Mutating a minibinder against phosphoribosyl-dephospho-CoA transferase

The target was phosphoribosyl-dephospho-CoA transferase from Pseudomonadota.

Target sequence: MPAPRPHDLLFTHRPDAFTADGVRPDWLDPRAPLVVRRAATPPGIVPAGARGLQRNERCKGHLALDAVASIVTPRMLAARAQAATGDLPCIAALRALAPRLDLLGVDWGPTGGAGYWLACGLPVLRATSDLDLLVRLPRRPAAGVLAALAALQDGQPCRIDIQLDTGAGGFALAEHARGGRVLLKTDAGPRLVDDPWEAA

Starting binder: GRVYPLDFDDFDEDGDDESPEEVREELREALREYRRRKRPIPEEEERDLEELARKFLGDGSGRSKYLRQVLKILRELMRQ

Predicted complex (target, then binder):
Amino acid sequence: MPAPRPHDLLFTHRPDAFTADGVRPDWLDPRAPLVVRRAATPPGIVPAGARGLQRNERCKGHLALDAVASIVTPRMLAARAQAATGDLPCIAALRALAPRLDLLGVDWGPTGGAGYWLACGLPVLRATSDLDLLVRLPRRPAAGVLAALAALQDGQPCRIDIQLDTGAGGFALAEHARGGRVLLKTDAGPRLVDDPWEAA
Amino acid sequence: GRVYPLDFDDFDEDGDDESPEEVREELREALREYRRRKRPIPEEEERDLEELARKFLGDGSGRSKYLRQVLKILRELMRQ
Repeated sequence: MPAPRPHDLLFTHRPDAFTADGVRPDWLDPRAPLVVRRAATPPGIVPAGARGLQRNERCKGHLALDAVASIVTPRMLAARAQAATGDLPCIAALRALAPRLDLLGVDWGPTGGAGYWLACGLPVLRATSDLDLLVRLPRRPAAGVLAALAALQDGQPCRIDIQLDTGAGGFALAEHARGGRVLLKTDAGPRLVDDPWEAA
Repeated sequence: GRVYPLDFDDFDEDGDDESPEEVREELREALREYRRRKRPIPEEEERDLEELARKFLGDGSGRSKYLRQVLKILRELMRQ
């Protein structure tokens, strides 16, 4: 089983193997997946977070790697995007954008609330929900790819938030488009970098 | 670039729940406090702060989650 990466969703056959950072909340659903976070952890430990139905129901913690039963990645969720049902603006945007993202040939997928809904069906989305997308770019993309991604955000019925992940960390496409350095979110914390693909 | 040792990821930050203008005003107040401090800070951190302020306050387009990220960094700089 490949190593979990930030934004992957983890299903566990041992729900009590998730260790909350603080007091374990009473809203934890043992059938819902955990989301992989960006944090430094010892080998064999995955930094994870649990999400409930309300926006304020978030719990940071850790999951033993050997408790992971299956992983659902944003790319796997992308494959479900065109078949997603419902009238919420973020789901409508996802259906419309999926074929265009596929044509770009990038490793993309929904994250955040839309990704969670696609993975487990829990009703976490609202009419005001943004659509969060991840694009994994371990190498600098071909010329024009970032401009094409930015253009996809236009004319959508909700805000589209595109994060790029280089393997070393994540950064916002909108921030990169403004020029200057970008704030790269790494497992060790944020840093401002000139070139996110050359951050060592 | 300096790594700021903050627990800093996308999991906690949900711009849907907060008014960007409220977070922006909090950031402006924090910057005013920062500028009133008398103790010098390292030149690299000063450049980082000035760049962050320009990017997220200058055109008013920042999302709440980015503003919260900038606020975390500013608070860390002020703590030093």

All structures and effects on binding were computational predictions rather than measurements.

1. Applied to the starting binder, K55→L, V70→L and E76→R were predicted to be highly detrimental to binding. Binder K55, in helix 2, had rested against target E175 and hydrogen-bonded to the target backbone at G179 and R181, while V70 and E76 in helix 3 had made no consistent contact. A leucine side chain cannot donate those bonds, which may have mattered, but the candidate could not be placed reliably enough to tell. The starting binder remained the current lead.

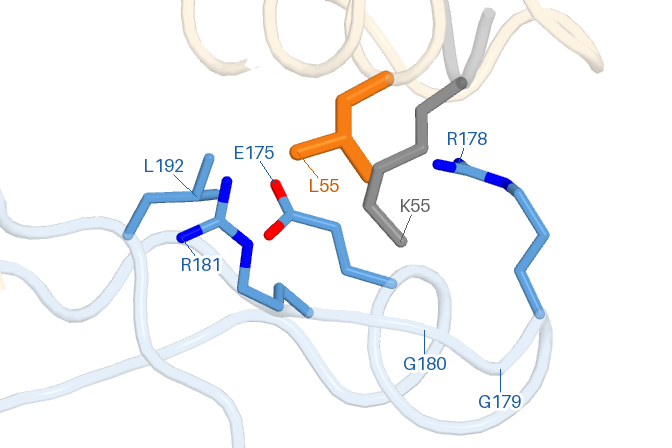
Binder K55→L beside target E175, G179 and R181, with the old side chain gray, the new one orange and target residues blue. These views use one predicted model apiece and draw its polar contacts as dashes; only those that persist from model to model count as bonds in the text.

2. Candidate F11→L with K55→R had a roughly neutral predicted effect on binding. In the binder's N-terminal loop, L11 kept the phenylalanine's contacts with target G49, R58 and K60, including the backbone hydrogen bond to R58, but no longer reached V35, R37, A50 or C59. Binder R55 still bonded to the backbone of target R181 and formed a salt bridge with E175. Either both mutations were tolerated or their effects cancelled. Neither was kept.

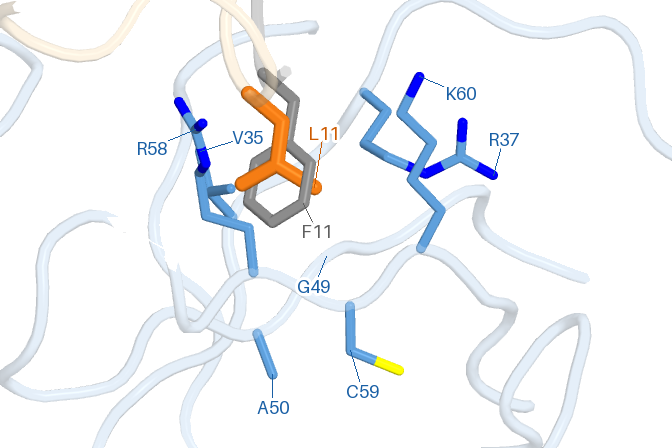
Binder F11→L among target V35, R37, G49, A50, R58, C59 and K60.

3. The predicted affinity of the D12→E, K55→W variant came out behind the current lead. Binder loop residue 12 retained its salt bridge with target K60. W55 spread over target E175, R178, R181, V182, L183 and L192 but lacked the lysine's hydrogen bonds, and binder F56 lost contact with target E175. Broader packing apparently did not replace a charged donor here, and the pair was dropped.

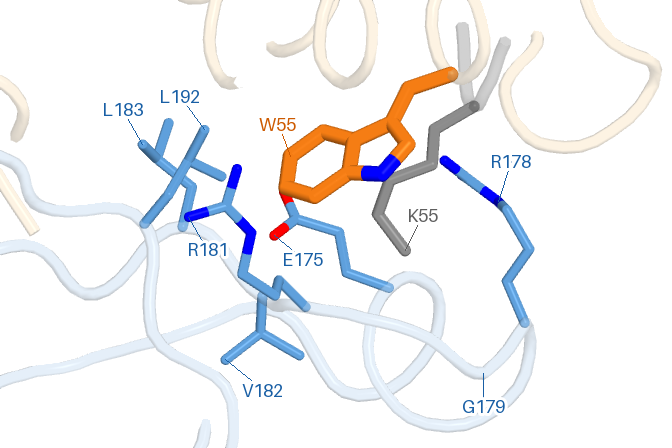
Binder K55→W with target E175, R178, R181, L183 and L192.

4. Next came L6→V with F8→L, which improved predicted binding. Both smaller side chains kept their predecessors' partners: binder V6 lay against target P190, and L8 against L183, K185 and P190. Nearby, binder D9 gained packing with target R37, although that had also happened in candidates 2 and 3. The loop may have fitted more comfortably, but the contacts did not explain the gain. This candidate became the current lead.

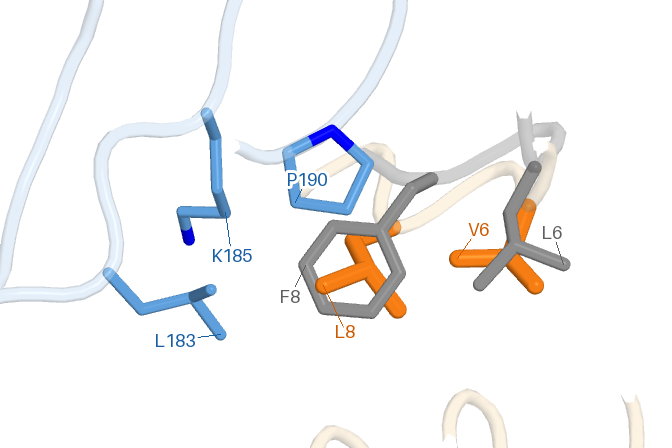
Binder F8→L and L6→V beside target L183, K185 and P190.

5. With L8→K, K65→R and Y66→S, the modelled complex seemed much more loosely bound. Binder K8 held on to target P190 but left L183 and K185, plausibly because a positive charge suited neither a hydrophobic side chain nor another lysine. In helix 3, R65 preserved the salt bridges to target D132 and D161, whereas S66 gave up the tyrosine's hydrogen bond to target D161 and its contact with A172. The lead was unchanged.

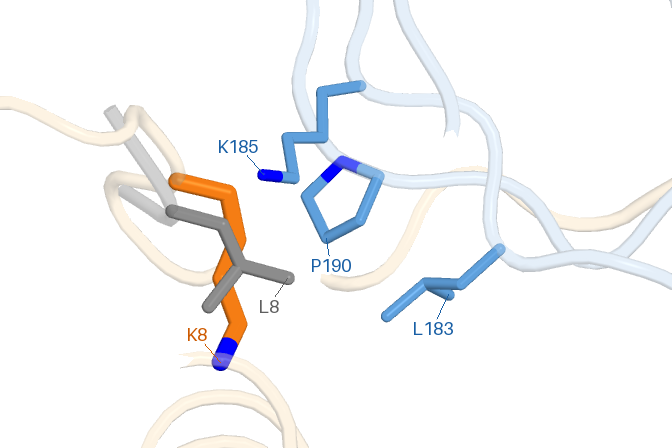
Binder L8→K with target L183, K185 and P190.

6. Applied to the current lead, L8→F and D48→E were predicted to weaken binding greatly. Binder F8 touched the same residues as leucine had, and E48 in helix 2 still paired with target R181 and lay against L192. Elsewhere, binder E51 lost its hydrogen bond to the target R181 backbone, and binder K55 its salt bridge to target E175. The larger side chains may have shifted their neighbours, though the size of the loss was not evident from the contacts. Both were discarded.

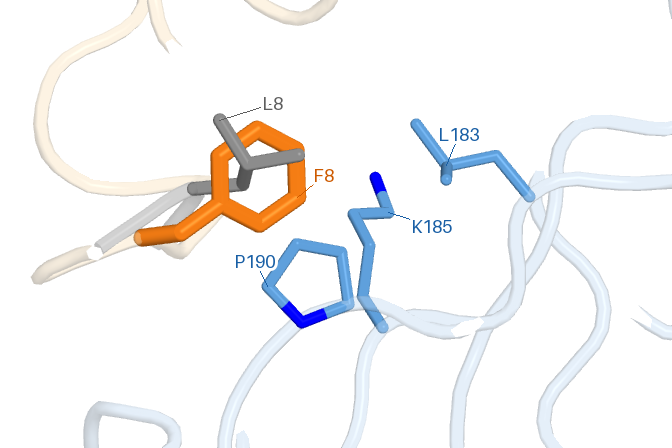
Binder L8→F next to target L183, K185 and P190.

7. For D14→L with D48→W, the computed effect on binding was unfavorable. Binder loop residue D14 had formed salt bridges with target R51 and R58, whereas leucine found no lasting partner. W48 hydrogen-bonded to target E175 and covered L183 and L192, but both it and binder E51 were left without a salt bridge to target R181. Removing acids that faced arginines was the likely cost, and the lead stood.

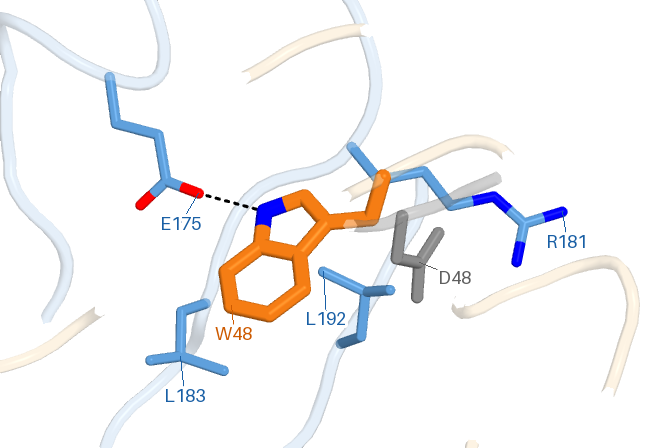
Binder D48→W near target E175, R181, L183 and L192, with the old binder superimposed on the new pose.

8. Set against the current lead, the D48→L, F56→Y, R63→L variant fell behind in predicted affinity. Binder L48 only grazed target R181, the aspartate's former charge partner, while Y56 in helix 2 replaced packing against target E175 with a hydrogen bond. Binder loop residue 63 traded salt bridges with target D130 and D161 for contact with A174, E175 and R178. The lost charge pairs probably outweighed any gains, and nothing was carried forward.

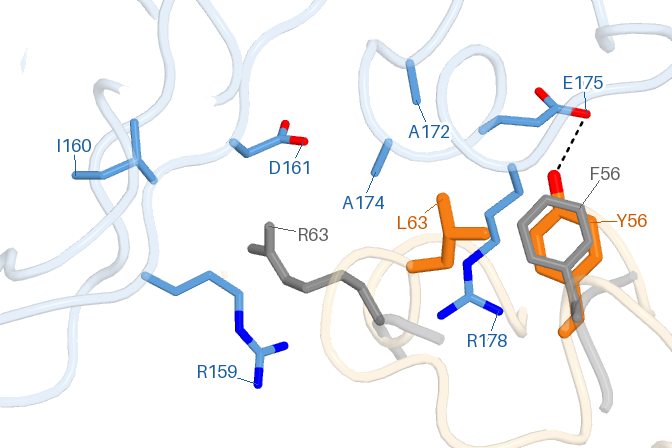
Binder R63→L and F56→Y with target R159, D161, A174, E175 and R178.

9. With Y4→L, K55→M and K65→R, the complex was predicted to be far less tightly bound. Binder loop residue 4 kept its backbone hydrogen bond to target P190, and R65 kept its acidic partners. M55 touched target E175, R178 and L192 and bonded to R178 through its own backbone, but lost the lysine's salt bridge and side-chain hydrogen bonds. This again suggested a preference for a positive donor at binder position 55. The candidate was set aside.

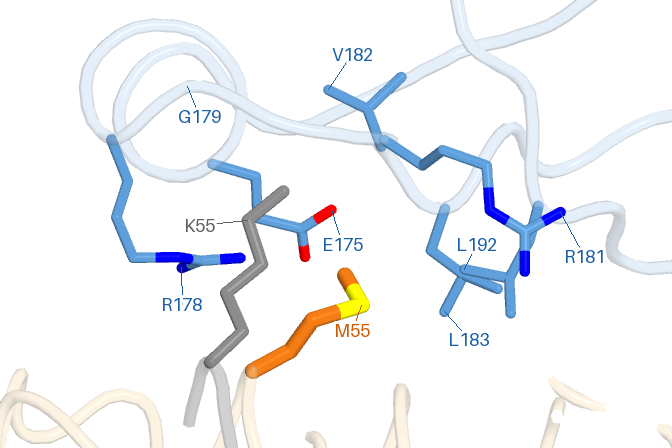
Binder K55→M among target E175, R178, G179, R181 and L192.

10. Introduced together, D7→W, L8→D and E51→D were predicted to be strongly detrimental. Binder D7 had formed salt bridges with target R37 and K60, whereas tryptophan merely brushed K60. D8 withdrew from target L183, K185 and P190, as might be expected of a short, charged group on a largely nonpolar patch. Binder D51, in helix 2, retained only the salt bridge to target R181. The lead stayed in place.

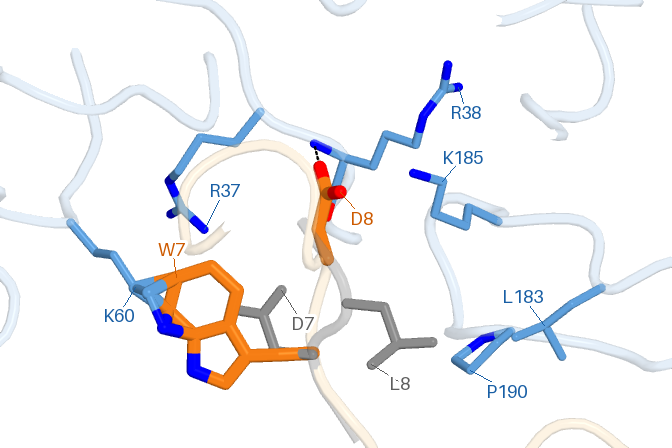
Binder D7→W and L8→D with target R37, K60, L183, K185 and P190.

11. Candidate L8→F with Q69→S was computed to be unfavorable for binding. This time binder F8 met target K185 and P190 but missed L183. Position 69 in helix 3 made only glancing contact before and after. Together with candidates 4 and 6, this pointed to leucine over phenylalanine at binder position 8, although that exchange was never made alone. Neither mutation was retained.

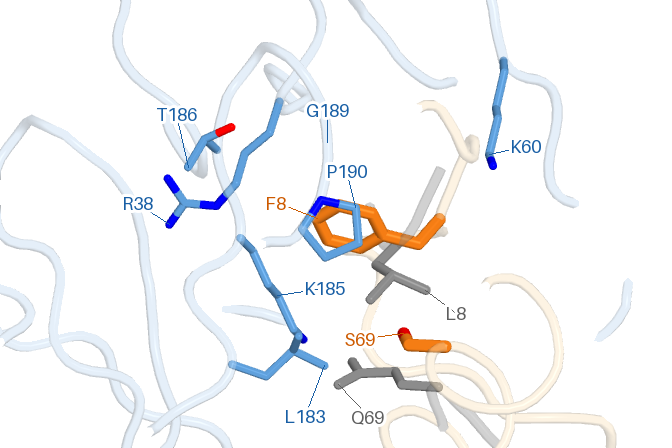
Binder L8→F and Q69→S near target L183, K185 and P190.

12. The expected affinity of the D7→E, E51→W variant trailed the current lead. Binder E7 preserved the salt bridges to target R37 and K60, though neighbouring D9 lost its own to R37. W51 lay across target E175, R181 and L192 without the glutamate's salt bridge or hydrogen bond to R181. That arginine seemed to favor an acidic partner over an aromatic one, and the pair was dropped.

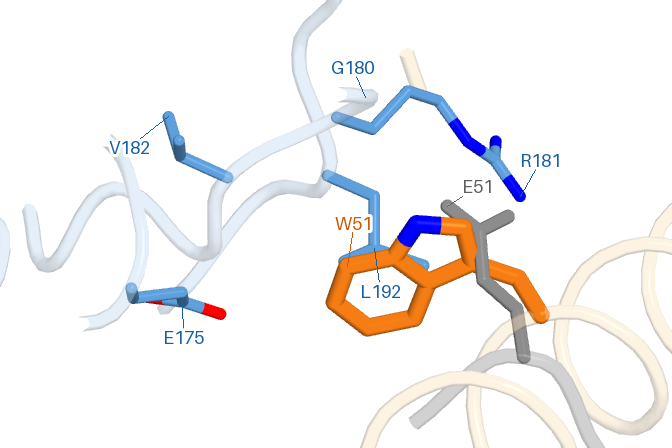
Binder E51→W beside target E175, R181 and L192.

13. With D48→Y and R63→Y, the modelled complex appeared much more weakly bound. Binder Y48 kept contact with target L192 but lost the salt bridge to R181. Y63 rested on target R159 and A174, removing a close approach of positive charges at R159 but also the salt bridges to D130 and D161. As in candidate 8, packing seemed a poor substitute for charge pairing. The lead was retained.

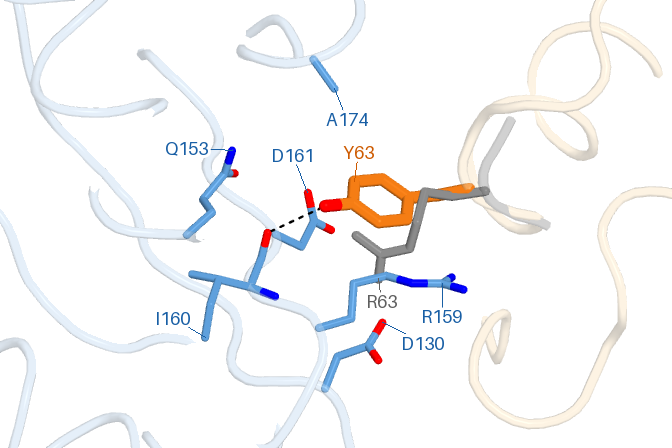
Binder R63→Y with target D130, R159, D161 and A174.

14. Next came Y4→L, S61→D and K65→R, which worsened predicted binding. Binder L4 kept its backbone bond to target P190 but no longer packed against it. Binder loop residue 61 turned a hydrogen bond with target R178 into a salt bridge, and R65 reproduced the lysine's contacts. The reduced packing, or a lost salt bridge between binder R63 and target D130, may have been responsible. None of these was kept.

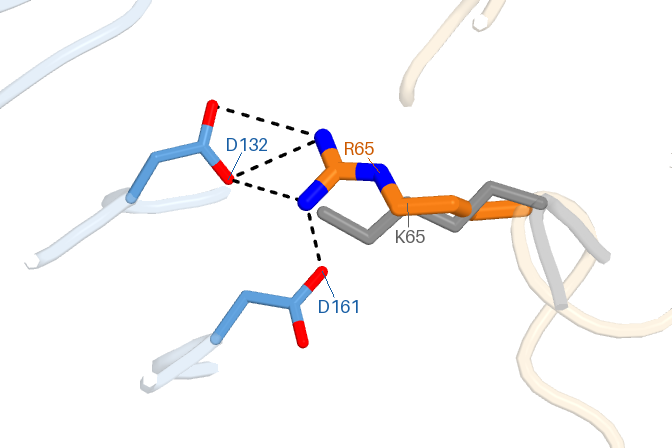
Binder K65→R with target D132 and D161.

15. With Y4→F, F56→R and K65→R, the modelled complex seemed far more tightly bound. Binder F4 kept the tyrosine's contacts with target P190 and also reached L183. R56 replaced nonpolar contact with target E175 by a salt bridge, and R65 still paired with target D132 and D161. Binder G1 gained a backbone bond to target L192, and binder L52 gained contact with target L183. R65 had also appeared in losing candidates, so F4 and R56 were the likelier contributors, though neither was isolated. All three mutations were kept.

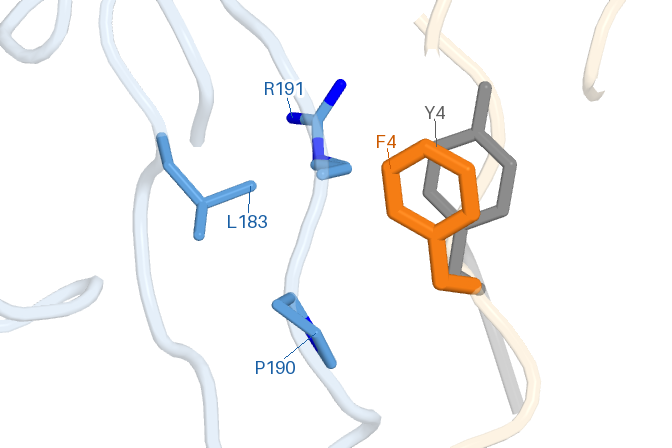
Binder Y4→F beside target L183, P190 and R191.

Candidate 15 was the best design overall. It carried Y4→F, L6→V, F8→L, F56→R and K65→R, and was predicted to bind far better than the start.

Final binder: GRVFPVDLDDFDEDGDDESPEEVREELREALREYRRRKRPIPEEEERDLEELARKRLGDGSGRSRYLRQVLKILRELMRQ

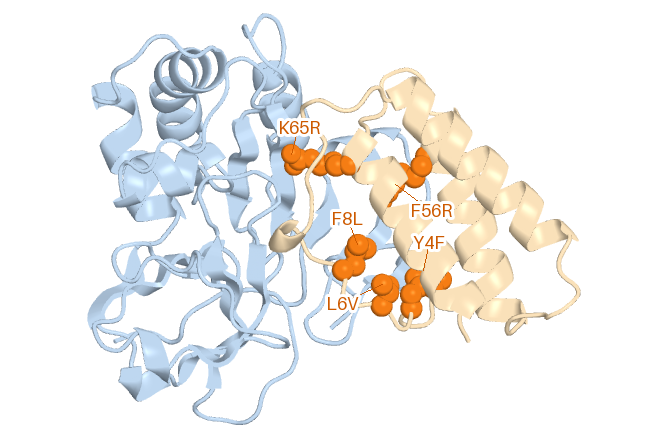
The final complex, with the target pale blue, the binder pale orange and side chains that differ from the start as orange spheres.

Because mutations always came in groups, the preferences at single positions were inferred. The predictions favored nonpolar side chains on the target strands around L183 and P190: phenylalanine at binder position 4, valine at 6 and leucine at 8. Binder position 11 appeared to accept phenylalanine or leucine against target G49, R58 and K60. Binder D10, never varied, bonded to target H7, Q163 and K185.

Elsewhere the predictions favored complementary charges. Acids at binder positions 7 and 14 faced target R37, K60 and R58, and those at 48 and 51 faced target R181. Lysine, or perhaps arginine, at binder position 55 supplied hydrogen bonds to the target backbone, while arginine at 56 paired with target E175. Positive side chains at binder positions 63 and 65, with tyrosine at 66, served the target's acidic patch of D130, D132 and D161. The predictions disfavored candidates that put a charge at binder position 8, or that exchanged these salt bridges and hydrogen bonds for hydrophobic or aromatic bulk, even when the new side chain touched more of the target.